The target was a DUF2185 domain-containing protein from Chitinophaga.

Target sequence: MNVAVFTTRYVYREGKPILYVFHHDEDGAWEFIGSDKSVNETDYMIIALEEIIKLDPSVLELADLPLGWAAYRDRTDAPWNLYLME

Starting nanobody sequence: QVQLVESGGGLVQAGGSLRLSCTASGRTSSISRVAWFRQAPGKERDRVSAIALLTGGTWYHDSVKGRFTISRDNAKNTVYLQMNSLKPEDTAVYYCAAGLFGYIPPGGGYAYWGQGTQVTVSS

A model of the two together, with the target as the first chain:
């Protein structure tokens, strides 16, 4: 699967856990991030969805996350909590 | 820190048009998306339209599709809401809100809010 997605250098380069997933309704974009604060545009990376799945296959549980919805969890072995983005 | 200032509100007859502006200042490179919300007295605040600044993607609430257009001018750090064919039910305080790159907690999609601008549509 070669879908382009957003993440941060903290997730992809530094191995920080994926704790938030967003399915944005403005552009259909997927975003996979940790809990890092004060993230700037320059910390963002565009990578293949396949690379996210390699890092953490549990994101596959969110395949049906609707447009405008997000998921969060406290740690990588916790269940996803789904919420509508405001 | 990001500051947002709305302008362009006012009184208009039904069927008329207004253009709202939301100008951002401060750390504007941290803004990933901008939305317009509105709140009428006694009602919950609703998202009206949004734009993703990286991609230009736009979203509209069904009640405004075909009548409202969100756009941006990156050189001016300004997002616009062009409101055409206005109806009395569009009467509300309109707020612009900015979402940032990075962590977005549950229930909080937008970190910074303007003070609002009143739009009143008379019949």
């Amino acid at each position: 699967m070669n879908v382009a997605v957003f993440t941060t250098r903290y997730v992809y380069r530094e191995g920080k856990p994926i704790l938030y997933v967003f399915h944005h309704d403005e552009d259909g974009a997927w975003e996979f991030i940790g809990s890092d604060k004060s993230v700037n545009e320059t910390d963002y990376m565009i990578i293949a969805l396949e690379e996210i799945i390699k890092l953490d296959p549990s994101v596959l549980e969110l395949a049906d996350l609707p447009l405008g919805w997000a998921a969060y969890r406290d740690r990588t072995d916790a269940p996803w909590n789904l919420y509508l983005m405001e | 820190q990001v500051q947002l200032v709305e302008s362009g509100g006012g009184l208009v007859q039904a069927g008329g048009s207004l253009r709202l502006s939301c100008t951002a200042s401060g750390r504007t490179s941290s803004i990933s998306r901008v939305a317009w919300f509105r709140q009428a007295p006694g009602k919950e605040r609703d998202r009206v339209s949004a734009i993703a600044l990286l991609t230009g993607g736009t979203w509209y609430h069904d009640s405004v599709k075909g009548r409202f257009t969100i756009s941006r001018d990156n050189a001016k750090n300004t997002v616009y809401l062009q409101m055409n064919s206005l109806k009395p039910e569009d009467t509300a305080v309109y707020y612009c809100a900015a979402g940032l790159f990075g962590y977005i907690p549950p229930g909080g999609g937008y970190a910074y809010w303007g003070q609002g601008t009143q739009v009143t549509v008379s019949s």

All structures and outcomes described here are a model's predictions, plausible but not verified by measurement.

## Design 1: Y103Q and G109Q

The predicted effect of Y103Q and G109Q on binding was positive. Both lay in the binder's CDR3 (numbered sequentially along the chain). Tyr103 had rested against target Tyr20, whereas Gln103 only grazed target Phe22. Gly109 had lacked a steady partner, but the glutamine reached target Met85. That gain may have outweighed the lost aromatic contact, though neither substitution was tested alone. This design replaced the starting one as the incumbent, the best so far and the base for further substitutions.

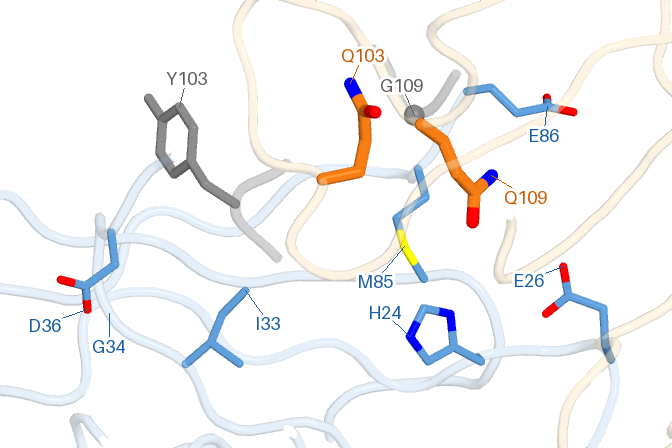
Y103Q and G109Q, with old side chains in gray, new ones in orange, and target residues including Ile33, Met85 and Glu86 in blue. Each close-up shows one of several predicted models, with close polar atoms joined by dashes; a bond that most other predictions lack is treated as absent in the text.

## Design 2: G102N and Q109V

Introducing G102N and Q109V into CDR3 sharply lowered predicted affinity. Asn102 kept the glycine's backbone hydrogen bond to target Tyr44, packed against target Ile33 and Tyr44, and hydrogen-bonded to the backbone of target Asp36. Val109 still met target Met85. These contacts did not explain the drop, and the incumbent stayed.

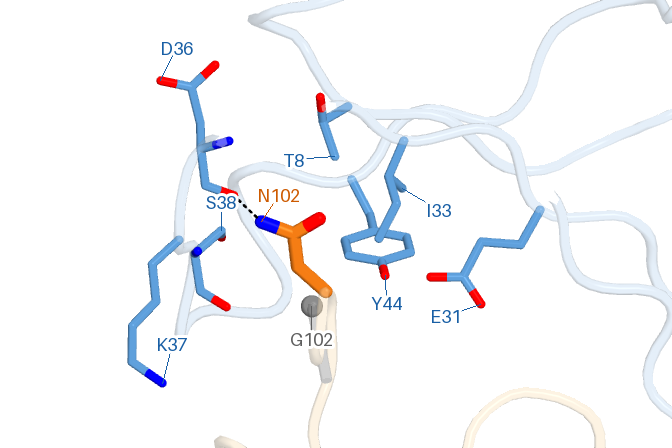
G102N with target Ile33, Asp36, Tyr44 and their neighbors.

## Design 3: P106V

According to the prediction, the P106V variant bound worse than the incumbent. This CDR3 proline had lain against target Tyr72 and Tyr83 in the starting design but had no steady contact in the incumbent, and valine made none either. Proline restricts the backbone, so it may have helped by shaping the loop.

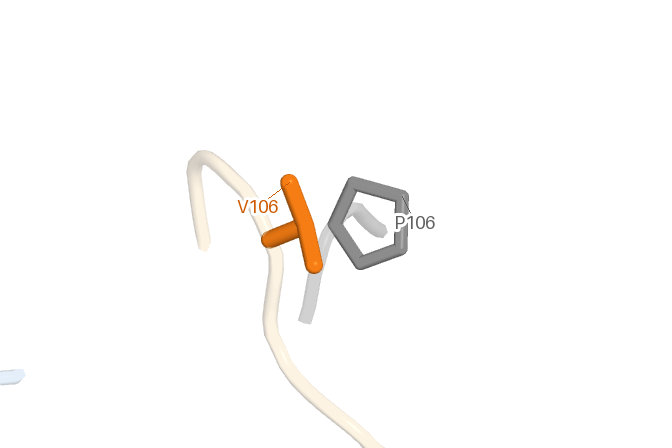
P106V, with no target residue near enough to be drawn.

## Design 4: R33L and A50F

The computed effect of R33L and A50F on binding was strongly negative. Arg33 in CDR1 had hydrogen-bonded to target His24 and formed a salt bridge with target Glu26, which Ala50 in CDR2 also touched. The variant could not be placed reliably on the target, so its contacts were unknown. Leucine cannot supply arginine's polar interactions, and phenylalanine may have been too large for the alanine's space.

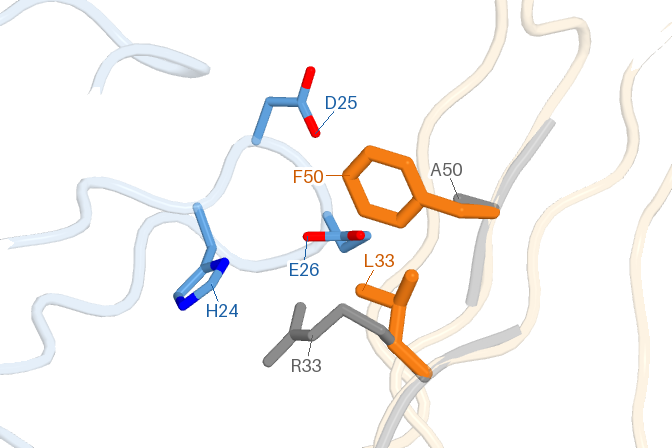
R33L and A50F laid onto the incumbent's pose, with target His24, Asp25 and Glu26.

## Design 5: G57A

Introducing G57A into CDR2 greatly lowered modelled affinity. Gly57 had only brushed target Glu26 and Asp27, yet adding a methyl group left the binder's placement uncertain. Perhaps the loop needed a backbone conformation that glycine adopts more easily, or there was no room for a side chain.

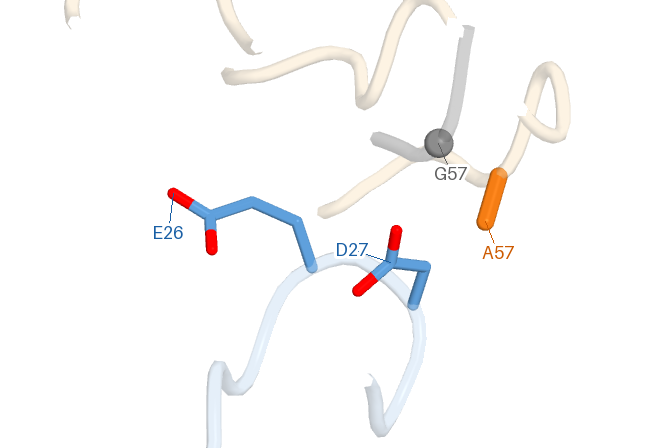
G57A beside target Glu26 and Asp27.

## Design 6: A52I and Y110G

The variant carrying A52I and Y110G was predicted to bind far worse than the incumbent. Ala52 in CDR2 had sat against target Glu26, which Tyr110 in CDR3 touched lightly. No dependable binding arrangement emerged. Crowding by the branched isoleucine and loss of loop support from the tyrosine were both possible causes.

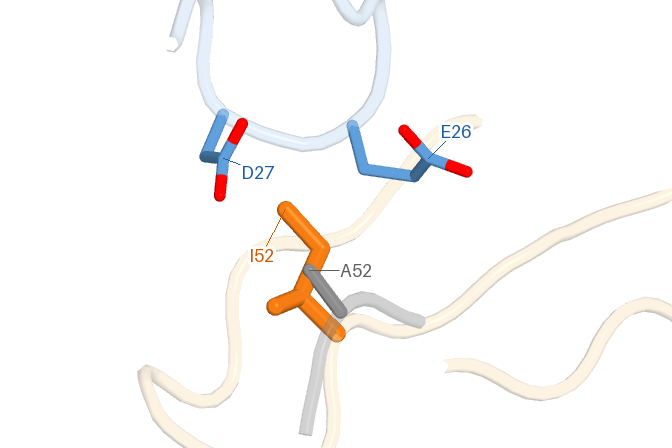
A52I superimposed on the incumbent's pose, with target Glu26 and Asp27.

## Design 7: G102M

G102M had a negative effect on predicted binding. In CDR3, Met102 preserved the backbone hydrogen bond to target Tyr44, but its long side chain gained no steady contact. Because this substitution came alone, it suggested that glycine's small size or flexibility mattered in itself.

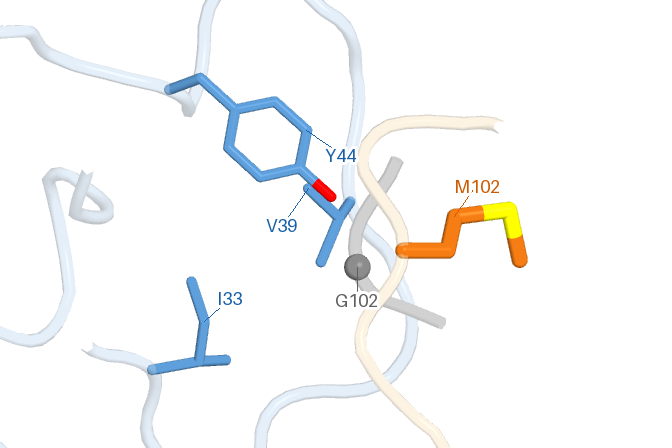
G102M with target Ile33, Val39 and Tyr44.

## Design 8: G99S and Q109L

Introducing G99S and Q109L into CDR3 left predicted affinity about the same. Ser99, like the glycine, had no steady target contact, and Leu109 took over the packing against target Met85, suggesting that this contact did not need glutamine's amide. Binder Arg27 gained a hydrogen bond to target Asn40, and binder Arg33 a salt bridge to target Asp27, without a clear net benefit. The incumbent stayed.

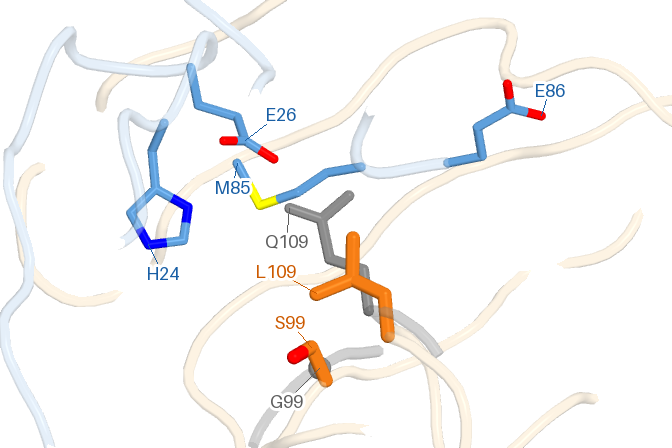
G99S and Q109L with target His24, Glu26, Met85 and Glu86.

## Design 9: R33Y

According to the prediction, the R33Y variant bound far worse than the incumbent, and its position on the target was unresolved. Tyrosine can pack and donate a hydrogen bond, as binder Arg33 had done with target His24, but cannot form the salt bridge to target Glu26. This lone substitution pointed to a need for arginine's charge or flexible reach beside an acidic loop.

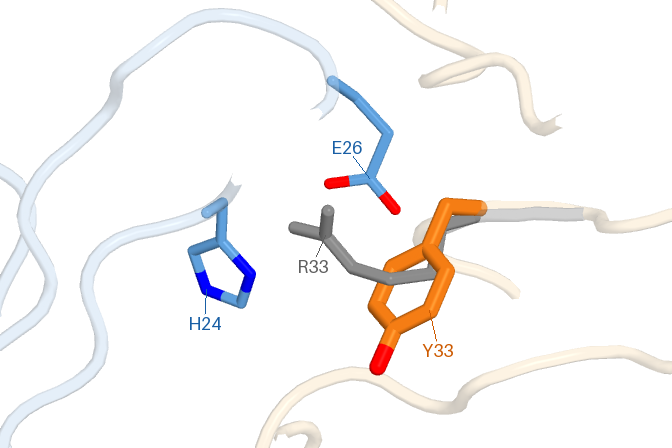
R33Y laid onto the incumbent's pose, with target His24 and Glu26.

## Design 10: G102I and P105N

The modelled effect of G102I and P105N, both in CDR3, on binding was strongly negative. Ile102 packed against target Ile33 and Val39 but lost the backbone hydrogen bond to target Tyr44, which binder Phe101 made instead. Pro105 had lain against target Tyr20 and Tyr83, whereas Asn105 hardly reached Tyr20. New contacts from binder Arg33 to target Glu31 and from binder Ile104 to target Lys37 suggested that the interface had shifted into a poorer fit.

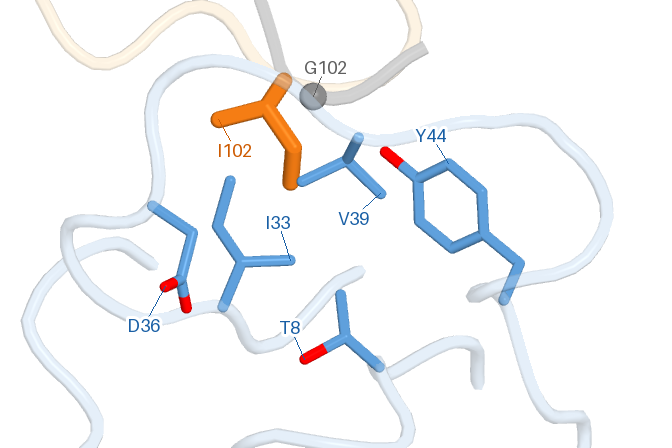
G102I with target residues including Ile33, Val39 and Tyr44.

## Design 11: L54T and P105T

Introducing L54T and P105T lowered expected affinity. Leu54 in CDR2 had packed against target Phe6 and Glu41, while the shorter threonine only skimmed target Phe6 and Asp27. Thr105 in CDR3 lost the proline's contacts with target Tyr20 and Tyr83. Binder Thr55 and Phe101 also lost some packing, although binder Tyr110 gained a hydrogen bond to target Glu26. The target's aromatic rings probably favored the original nonpolar partners.

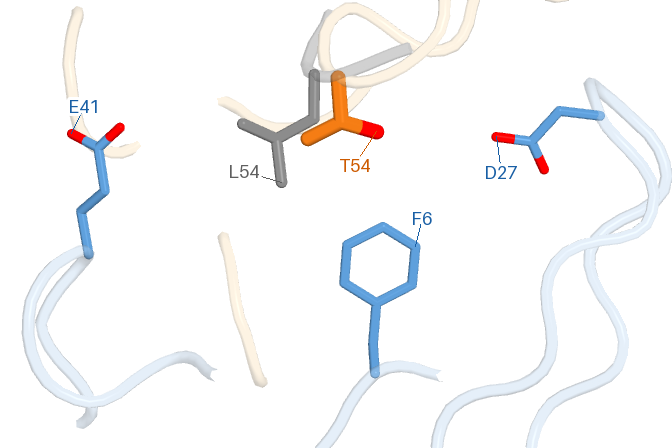
L54T with target Phe6, Asp27 and Glu41.

## Design 12: A52K and W59H

The variant with A52K and W59H in CDR2 was computed to bind far worse than the incumbent, and it could not be positioned with confidence. Ala52 and Trp59 had both contacted target Glu26, with the tryptophan also packing against and hydrogen-bonding to target Asp25. Lysine's charge would seem to suit these acidic residues, but its length may not have fitted, and histidine offered less surface than tryptophan.

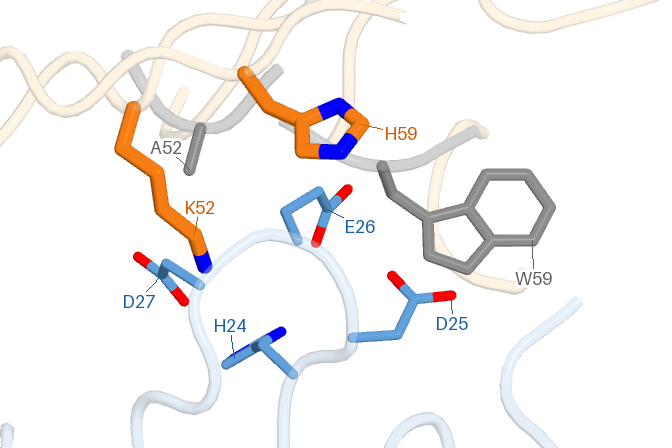
A52K and W59H with target His24, Asp25, Glu26 and Asp27.

## Design 13: A52P and F101Y

The predicted effect of A52P and F101Y on binding was positive, and both passed into a new incumbent. In CDR2, Pro52 lay against target Asp27, where alanine had met target Glu26. In CDR3, Tyr101 kept the phenylalanine's contacts with target Asn40, Glu41 and Tyr44 and added Val39.

Elsewhere, target Glu26 gained packing from binder Arg47 and a hydrogen bond from binder Tyr110, but lost its backbone hydrogen bond with binder Thr58. Binder Leu54 reached target Tyr44, while binder Trp59 stopped packing against target Asp25. Proline may have stiffened its loop, and tyrosine's hydroxyl may have suited the partly polar surroundings, but their contributions could not be separated.

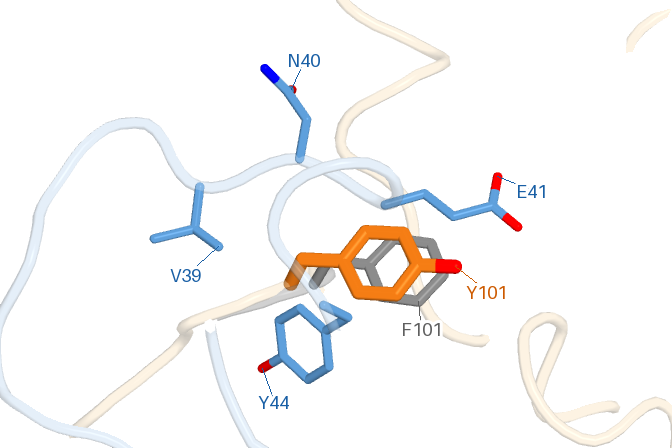
F101Y with target Val39, Asn40, Glu41 and Tyr44.

## Design 14: G99R

Introducing G99R into CDR3 greatly raised predicted affinity, and this design became the incumbent. Gly99 had made no steady contact, whereas Arg99 packed against target His24, and binder Arg33 gained a salt bridge to target Asp27. That bridge had also appeared in design 8 without improvement, so it was unlikely to be the whole explanation. Arginine probably spanned a gap that serine could not, while bringing positive charge near the acidic loop.

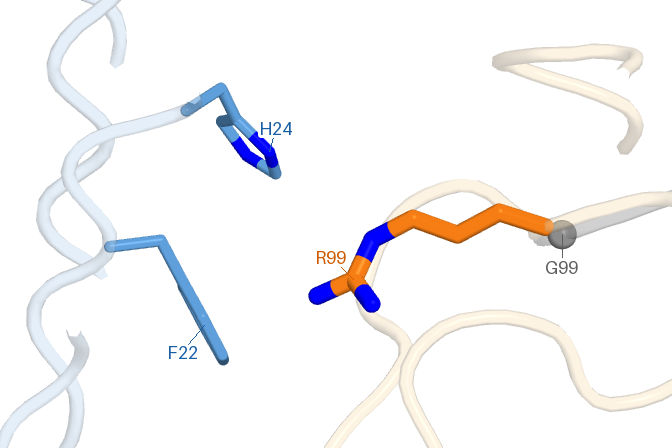
G99R with target Phe22 and His24.

## Design 15: R33P and Y101W

According to the prediction, the variant with R33P and Y101W bound far worse than the incumbent, and no trustworthy complex emerged. Proline in CDR1 removed the side chain that had packed against target His24 and formed salt bridges with target Glu26 and Asp27. Tryptophan in CDR3 may also have been too bulky for the tyrosine's site beside target Val39 and Tyr44, though design 9 suggested that losing binder Arg33 could be enough.

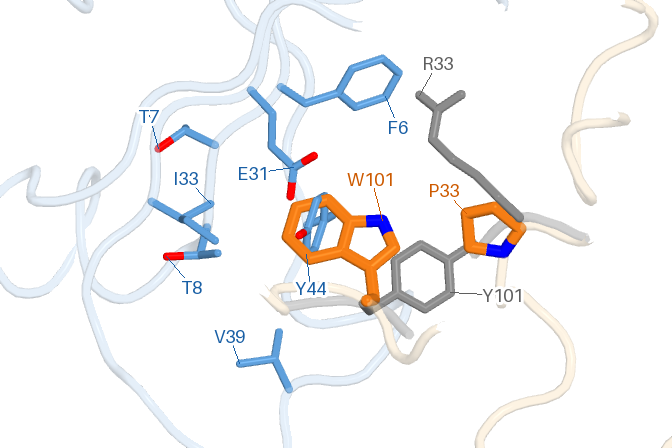
Y101W and R33P laid onto the incumbent's pose, with target residues including Phe6, Glu31, Val39 and Tyr44.

## Design 16: T55S and G102F

T55S and G102F had a strongly negative effect on computed binding. Ser55 in CDR2 kept the hydrogen bond and packing with target Asp27 but, lacking threonine's methyl group, lost target Phe6. Phe102 in CDR3 touched target Ile33 and Val39 but gave up the backbone hydrogen bond to target Tyr44, and binder Ile104 lost contact with target Ser35. As in design 10, a bulky replacement for the glycine may have displaced the loop.

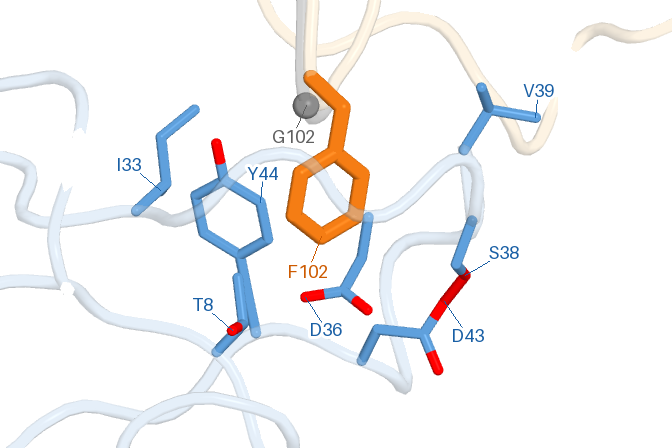
G102F with target residues including Ile33, Val39 and Tyr44.

## Design 17: Y101F and I104P

Introducing Y101F and I104P into CDR3 lowered predicted affinity. Phe101 touched the same target residues as the tyrosine, while Pro104 kept target Tyr20 but lost Ser35. Target Glu26 gained packing from binder Pro52 and lost it from binder Tyr110. The shorter reach and rigid backbone of Pro104 offered one explanation, although a cost from removing the tyrosine's hydroxyl could not be excluded.

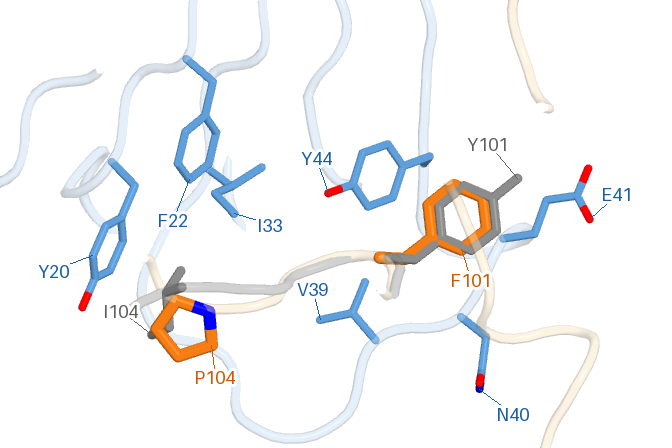
Y101F and I104P with target residues including Tyr20, Val39, Asn40, Glu41 and Tyr44.

## The final design and what the predictions favored

Design 14 was the best overall and was predicted to bind far better than the starting nanobody, with a confidently modelled interface. It carried A52P, G99R, F101Y, Y103Q and G109Q.

Final sequence: QVQLVESGGGLVQAGGSLRLSCTASGRTSSISRVAWFRQAPGKERDRVSAIPLLTGGTWYHDSVKGRFTISRDNAKNTVYLQMNSLKPEDTAVYYCAARLYGQIPPGGQYAYWGQGTQVTVSS

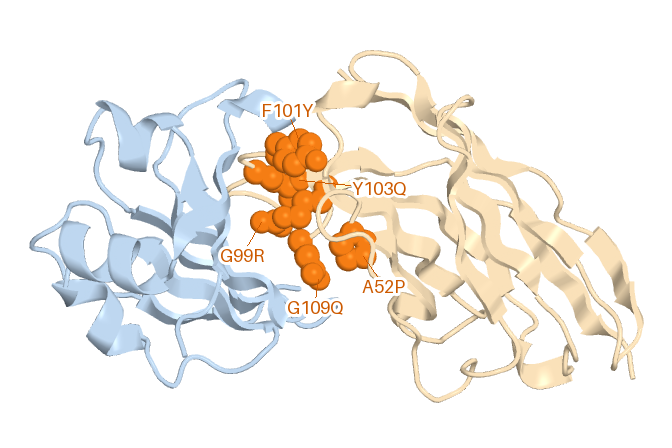
The whole final complex, with the target in pale blue, the binder in pale orange, and side chains that differ from the start as orange spheres.

Around target His24 and the acidic loop from Asp25 to Asp27, the predictions favored long, positively charged side chains. Binder Arg33 and the unvaried framework residue Arg47 supplied salt bridges, and Arg99 reached target His24. The binder met the same loop with compact Ala50 and Pro52, aromatic Trp59, and hydrogen bonds from Thr55 and Tyr110.

Elsewhere, the predictions favored nonpolar or aromatic packing: binder Leu54 against target Phe6 and Tyr44, binder Tyr101 against target Val39 to Glu41 and Tyr44, binder Ile104 against target Tyr20, and binder Pro105 against target Tyr20 and Tyr83. At binder position 109, either glutamine or leucine appeared able to cover target Met85.

The clearest things to avoid, each tested alone, were replacing binder Arg33, Gly57, Gly102 or Pro106. Paired substitutions also cautioned, less directly, against bulk at binder positions 50 and 52 and small polar residues at 54 and 105. Extra contacts did not guarantee better predicted binding, and glycines and prolines that seemed to shape the loops were worth keeping even where they made little contact with the target.